# Designing a minibinder for DprA-like DNA processing chain A

The target is DprA-like DNA processing chain A from Actinomycetes, possibly a single domain of that protein. Its site is mostly helical, with an arginine-rich stretch beside a patch of tryptophans.

Target sequence: MADRPYRVLVTGSRDWDDERLVRRELARVWNDVRNPIIIVHGACPRGADRHAAQWVRDWPATGLGGVTEEAHPANWSLNGKRAGFIRNAQMVNLGADVCLAFIKNGSRGASHTAALAEQAGIPVRRWTA

Starting binder, 63 residues: MLDRLLREVEGMPARRAFLAAYNYLIDGGIIEQAHARAARIVRRARRIANGEPDDPEDRRDDQ

This is the structural model for those sequences.
Amino acid sequence: MADRPYRVLVTGSRDWDDERLVRRELARVWNDVRNPIIIVHGACPRGADRHAAQWVRDWPATGLGGVTEEAHPANWSLNGKRAGFIRNAQMVNLGADVCLAFIKNGSRGASHTAALAEQAGIPVRRWTA
Amino acid sequence: MLDRLLREVEGMPARRAFLAAYNYLIDGGIIEQAHARAARIVRRARRIANGEPDDPEDRRDDQ
Repeated sequence: MADRPYRVLVTGSRDWDDERLVRRELARVWNDVRNPIIIVHGACPRGADRHAAQWVRDWPATGLGGVTEEAHPANWSLNGKRAGFIRNAQMVNLGADVCLAFIKNGSRGASHTAALAEQAGIPVRRWTA
Repeated sequence: MLDRLLREVEGMPARRAFLAAYNYLIDGGIIEQAHARAARIVRRARRIANGEPDDPEDRRDDQ
């Protein structure tokens, strides 16, 4: 029960609209891994990050515990228009046990993050729309 | 269809029962409060399996 939390990196397009899919897959990971899980995401107020964050924030209503969030907002004031890519690389560099990628219309940011995760040896599960 | 779900999940471990109930709600378009509703479905199924009385709190979603 005191095992290291399982890190789930969520990346996805800001315009990912299939919220049900994101919620279903997060619940599936929770069921499969048995450990406490941390949902790692980029804190984007829309898209897959939004859906994942809301899923975590809804989790206490289950009474089950074992789900937390690690949000990584981009620093736009420091890094300008590259801030999102820099933040995504930082998240991958922190490591994850699995990456869930929700990519709409070949989103460059989400696609790049998924590729970085693959290069780092992180298993990637990918959905496209 | 809820009655079938209750019977299906009563024999499952708790984590699988929750997942099945949650997916049932999500597939049916229930996103708001789906976590809480799924938890109530599982508790209700457990009481039925144990021969226990129904809890009005767990029925509030039946409307």

All structures and changes in binding are computed, not measured in the laboratory. The binder meets the target through its second and third helices and the loop between them. Each trial applies substitutions to the binder, starting from the best design so far, and is compared with that design.

## The second helix and adjoining loop

Trial 1 combines Arg15Tyr with Phe18Ala and is predicted to destabilize the complex. Binder Arg15 originally hydrogen-bonds to the backbone of target Trp30, while binder Phe18 rests against target Trp30, Trp59, Thr62 and Leu64. The variant cannot be placed reliably, and either substitution could be responsible.

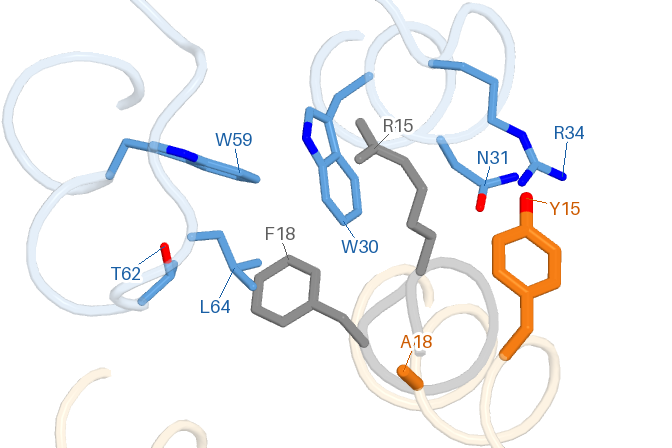
Arg15Tyr and Phe18Ala are overlaid on the earlier pose near target Trp30 and Trp59, with old side chains gray, new ones orange and target residues blue. Here and below, any dashes link polar atoms that lie close in one sampled model; some don't hold up in repeat predictions, and the text doesn't count them.

Trial 2 pairs Phe18Ala with Asp27Pro and is expected to reduce affinity. No dependable pose emerges. Besides removing the phenyl ring, it replaces the salt-bridge partner of target Arg24 with proline, which tends to disrupt helices. These effects cannot be separated.

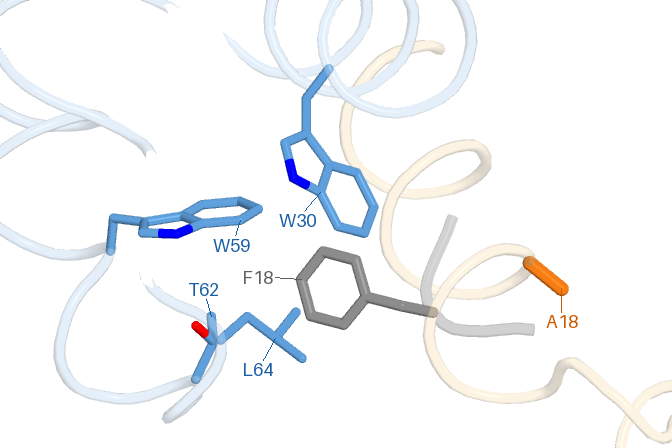
Phe18Ala is overlaid on the earlier pose beside target Trp30, Trp59, Thr62 and Leu64.

In trial 3, Ile31Asp is predicted to diminish binding. The binder's loop isoleucine lies against target Glu19, Arg20 and Arg23, whereas the variant's placement is uncertain. Despite the nearby positive charges, this position probably benefits from covering the nonpolar stems of those side chains.

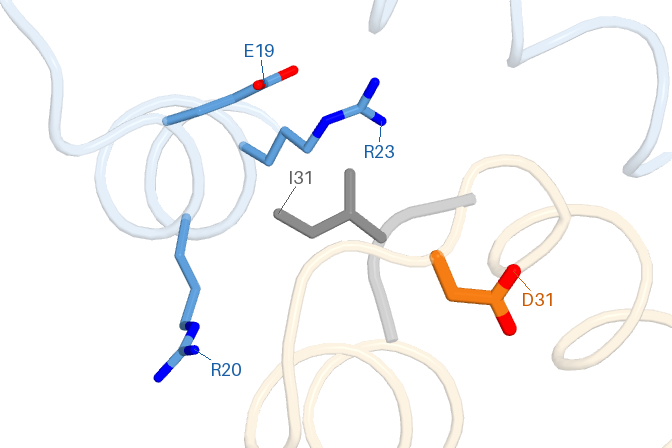
Ile31Asp appears with target Glu19, Arg20 and Arg23.

## The tryptophan patch and neighboring helix

Trial 4 introduces His35Met in the third helix and is predicted to stabilize the complex. Methionine gives up histidine's hydrogen bond to target Trp55 but still contacts target Trp55, Asp58, Trp59 and Thr62. A flexible, nonpolar chain may suit this aromatic surface better. The substitution is carried forward.

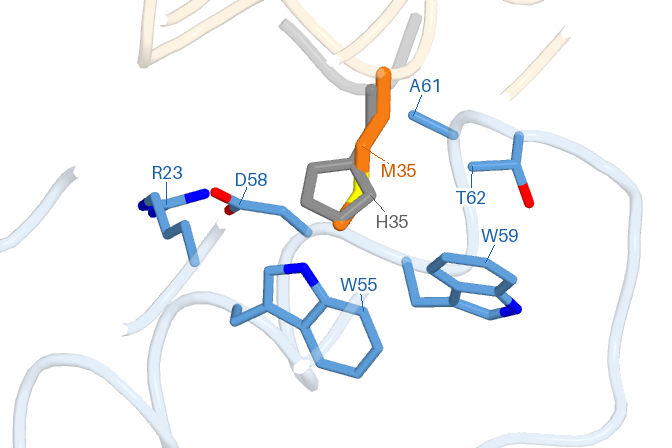
His35Met is shown with target Trp55, Asp58, Trp59 and Thr62.

In trial 5, Asn23Val is expected to enhance affinity and is kept. Both side chains merely graze target Arg24 from the second helix, but binder Ile26 gains contact with target Arg23. The benefit may therefore come indirectly, from how the helix settles.

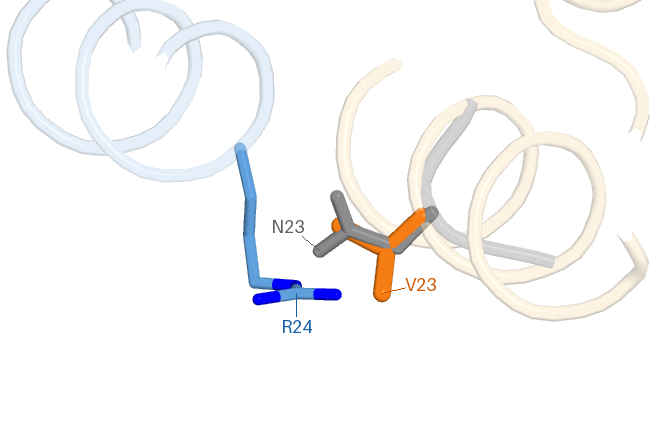
Asn23Val appears beside target Arg24.

Trial 6, Arg15Ser with Asp62Arg, is predicted to diminish binding sharply and gives no reliable pose. Binder Arg15 hydrogen-bonds to the backbone of target Trp30 and Val33, which serine is probably too short to reach. Binder Asp62 has no persistent target contact, although its charge reversal could also matter.

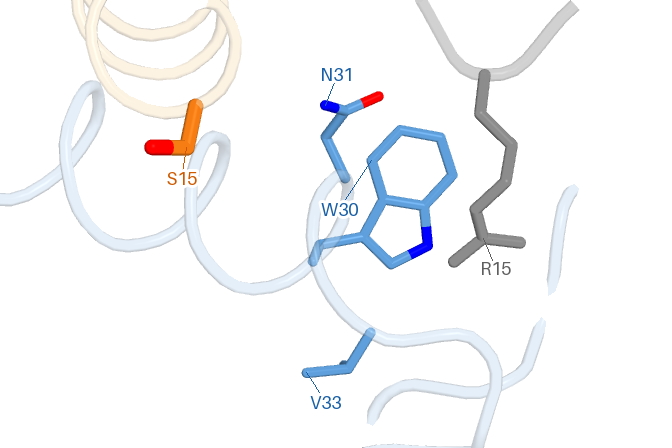
Arg15Ser is overlaid on the earlier pose near target Trp30, Asn31 and Val33.

Trial 7, Leu2Ile with Arg15Lys, is predicted to boost binding, and both are retained. Lysine keeps arginine's backbone hydrogen bonds and adds bonds to the target's Asn31 backbone and to its Asn35. The close approach of like charges at target Arg34 also disappears. Binder position 2 makes no lasting contact before or after, so lysine is the likelier contributor, though it is not tested alone.

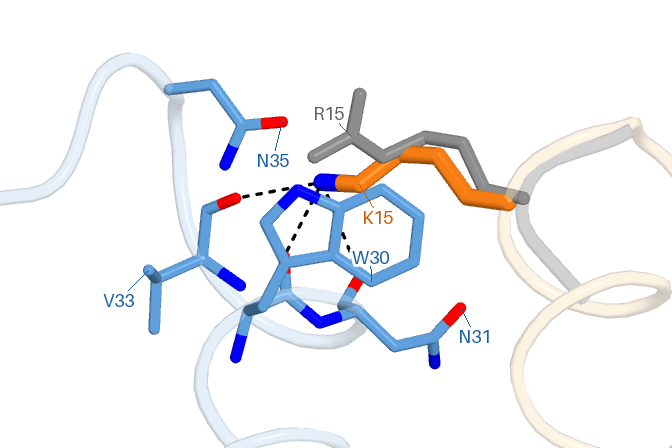
Arg15Lys is shown with target Trp30, Asn31, Val33 and Asn35.

## Along the second helix

In trial 8, Gly28Ala is expected to leave affinity about unchanged and is not adopted. Neither residue steadily engages the target from this end of the helix, so the added methyl group presumably has little to offer.

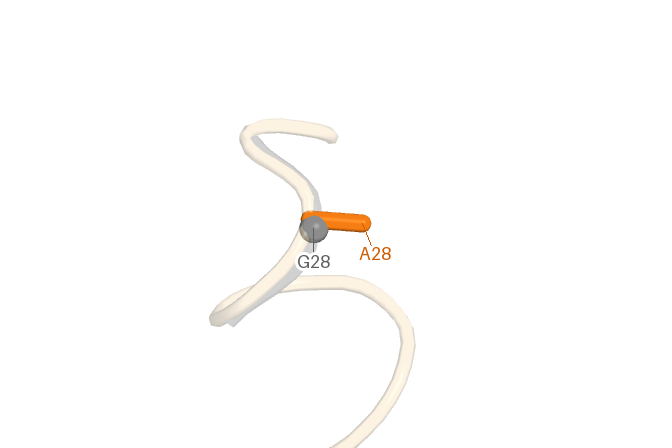
Gly28Ala is shown with no target residue close enough to draw.

Trial 9 makes Phe18Leu and is predicted to destabilize the complex severely. The contacts with target Trp30, Trp59, Thr62 and Leu64 give way to an uncertain pose. Since leucine is also hydrophobic, this isolated change suggests that the size and flat shape of the phenyl ring matter.

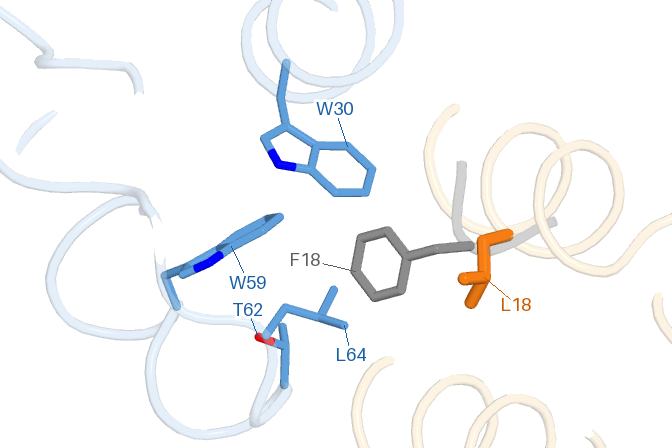
Phe18Leu is overlaid on the earlier pose among target Trp30, Trp59, Thr62 and Leu64.

In trial 10, Ile26Leu is predicted to have little effect on binding and is set aside. Leucine still lies against target Arg23 and Arg24, but the backbone hydrogen bond to target Arg20 is lost, as are some hydrogen bonds from binder Lys15 and Tyr22. Binder Ile31 gains contact with target Glu19, perhaps compensating.

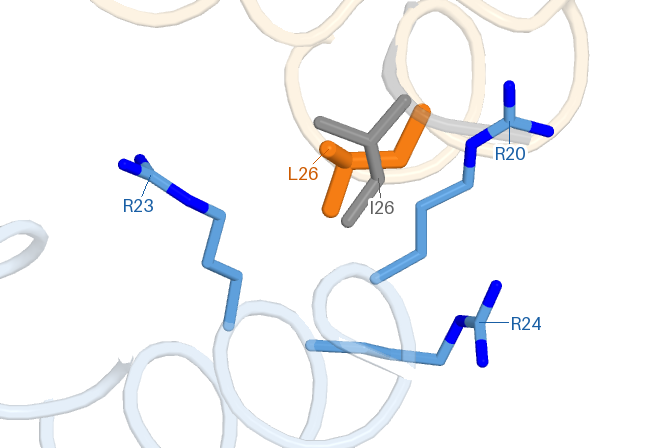
Ile26Leu appears with target Arg20, Arg23 and Arg24.

Trial 11 combines Lys15Asp with Phe18Tyr and is expected to reduce affinity greatly. The variant has no trustworthy placement. Aspartate cannot donate lysine's hydrogen bonds to the target backbone, and tyrosine brings a hydroxyl into a largely nonpolar patch. Either could account for the result.

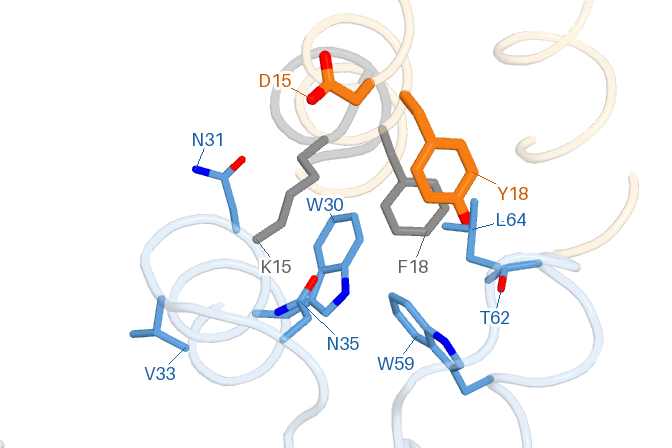
Lys15Asp and Phe18Tyr are overlaid on the earlier pose near target Trp30, Val33 and Trp59.

## Across both contact helices

Trial 12 introduces Met35Val and is predicted to diminish binding markedly. Valine still reaches target Asp58 and Trp59 but loses target Trp55 and Thr62, probably because it is shorter. Binder Tyr22 gains a hydrogen bond to target Trp55, while binder Lys15 loses its contacts with target Asn31 and Asn35.

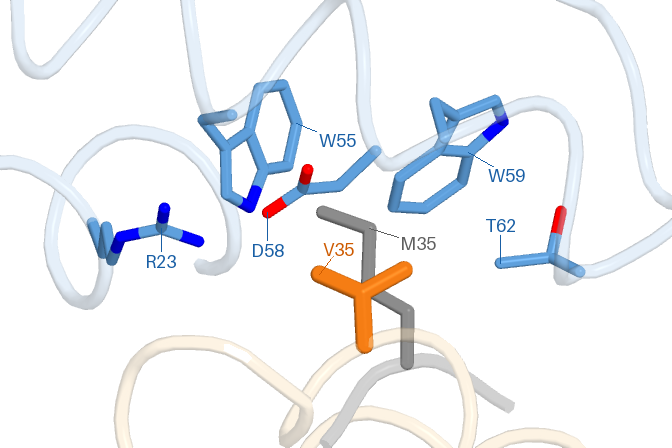
Met35Val is shown with target Trp55, Asp58, Trp59 and Thr62.

In trial 13, Leu19Ile is predicted to destabilize the complex strongly. This second-helix position keeps target Ala27 and Asn31 as neighbors but trades target Arg28 for Trp30. Binder Lys15 and Arg16 lose hydrogen bonds to target Asn31, as does binder Tyr22 to target Arg23. Branching closer to the backbone may shift how the helix sits.

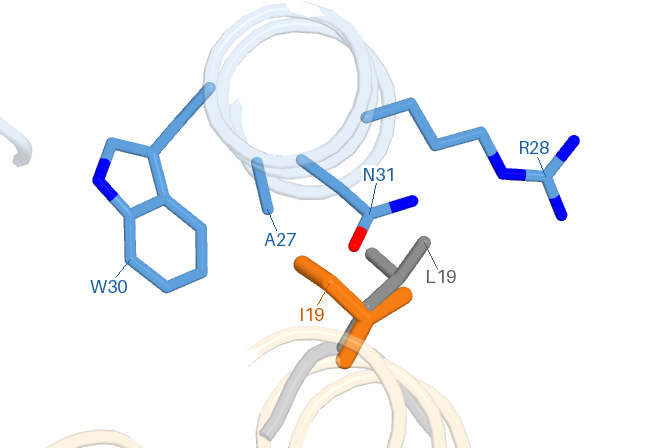
Leu19Ile appears with target Ala27, Arg28, Trp30 and Asn31.

Trial 14 pairs Phe18His with Ile26Val and is expected to reduce affinity substantially, leaving the pose unresolved. Histidine offers the target tryptophans a smaller, more polar ring, and valine offers less surface to target Arg23 and Arg24. Trial 9 makes the ring change a plausible cause, without excluding valine.

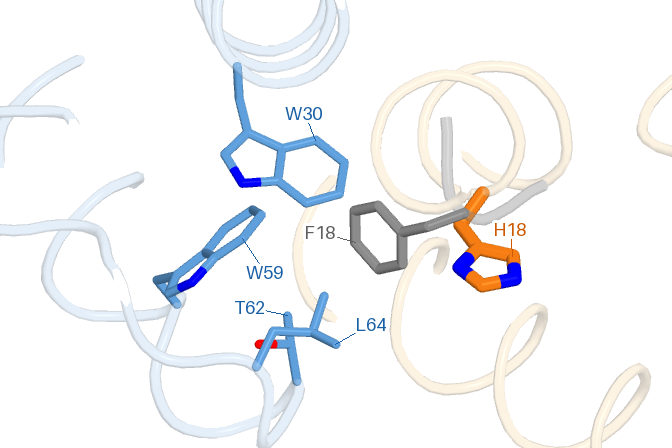
Phe18His is overlaid on the earlier pose beside target Trp30, Trp59, Thr62 and Leu64.

Trial 15, Lys15Asn with Gly29Ala, is predicted to diminish binding steeply, and no clear pose results. Asparagine can donate hydrogen bonds but probably lacks lysine's reach to the target backbone. Binder Gly29 only brushes target Arg20, although replacing it could strain the loop.

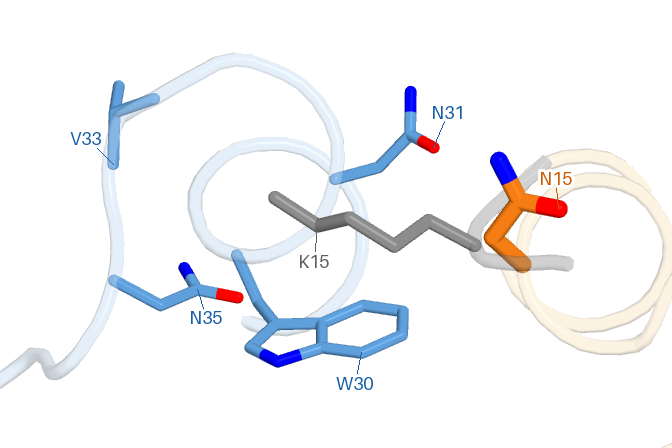
Lys15Asn is overlaid on the earlier pose near target Trp30, Asn31, Val33 and Asn35.

Trial 16 combines Tyr22Lys with Ala39Tyr and is predicted to destabilize the complex greatly. Binder Tyr22 contacts target Ala27 and hydrogen-bonds to target Arg23, which might repel lysine. Binder Ala39 sits against target Thr62, where tyrosine may not fit. Without a reliable pose, both explanations remain tentative.

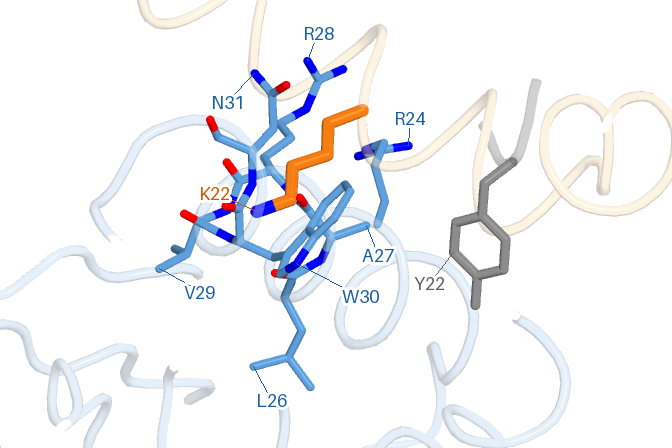
Tyr22Lys is overlaid on the earlier pose near target Arg24, Ala27 and Arg28.

Trial 17 makes Lys15Arg and Met35His and is expected to reduce affinity sharply. Arginine retains only target Trp30 among lysine's partners, while histidine keeps methionine's neighbors and regains its hydrogen bond to target Trp55. Restoring both starting residues gives a result consistent with trials 4 and 7, but does not apportion the loss.

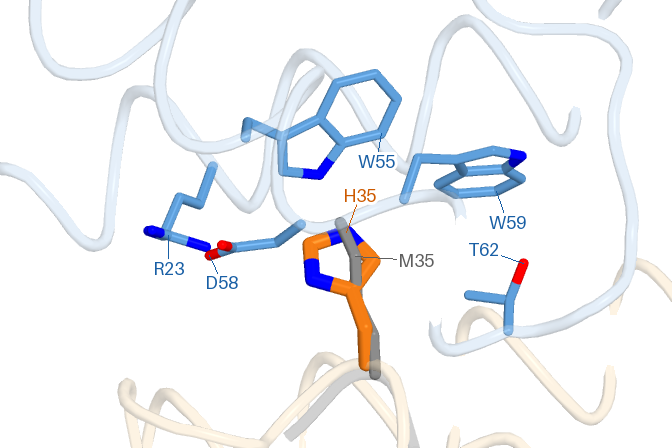
Met35His is shown with target Trp55, Asp58, Trp59 and Thr62.

Trial 18 pairs Ile26Leu with Ile48Arg and is predicted to boost binding, so both are kept. Binder Leu26 preserves the backbone hydrogen bond to target Arg20 and the contacts with target Arg23 and Arg24. Binder position 48, in the third helix, has no persistent target contact in either form. Because Ile26Leu alone is neutral in trial 10, Ile48Arg appears to contribute, alone or jointly, but the contacts do not explain how.

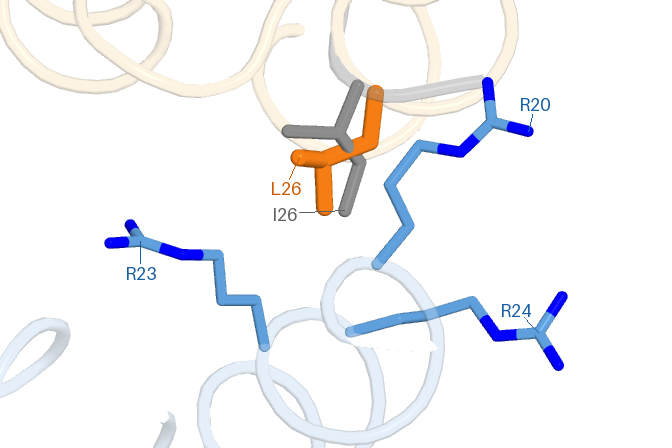
Ile26Leu appears beside target Arg20, Arg23 and Arg24.

## The whole interface

The best design overall comes from trial 18 and carries Leu2Ile, Arg15Lys, Asn23Val, Ile26Leu, His35Met and Ile48Arg. Together these are predicted to stabilize the complex greatly relative to the start, and the interface is modelled with confidence.

Final binder: MIDRLLREVEGMPAKRAFLAAYVYLLDGGIIEQAMARAARIVRRARRRANGEPDDPEDRRDDQ

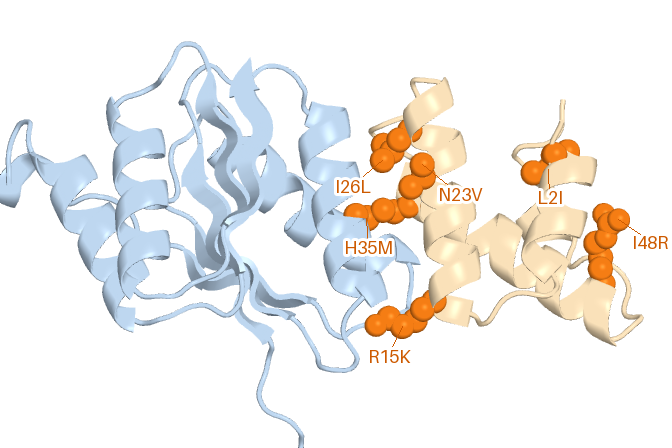
The final complex shows the target in pale blue and the binder in pale orange, with side chains that differ from the start as orange spheres.

At the target's tryptophan patch, the predictions favor phenylalanine at binder position 18 and a long, flexible, nonpolar methionine at 35. At binder position 15 they favor lysine, which reaches the backbone of target Trp30 and Val33. Its bonds to target Asn31 and Asn35 are absent from the final model and appear dispensable.

Along the target's arginine-rich helix, the favored binder surface is largely nonpolar: leucine at 19, valine at 23, leucine or isoleucine at 26, and isoleucine at 31. Binder Tyr22 and Ala39 also remain at the interface, though they are only tested together.

The predictions argue against aspartate at binder position 31 and, less directly, against short side chains at 15. They also disfavor the seemingly conservative Phe18Leu, Leu19Ile and Met35Val, suggesting that this target asks for the right side-chain shape as well as hydrophobicity.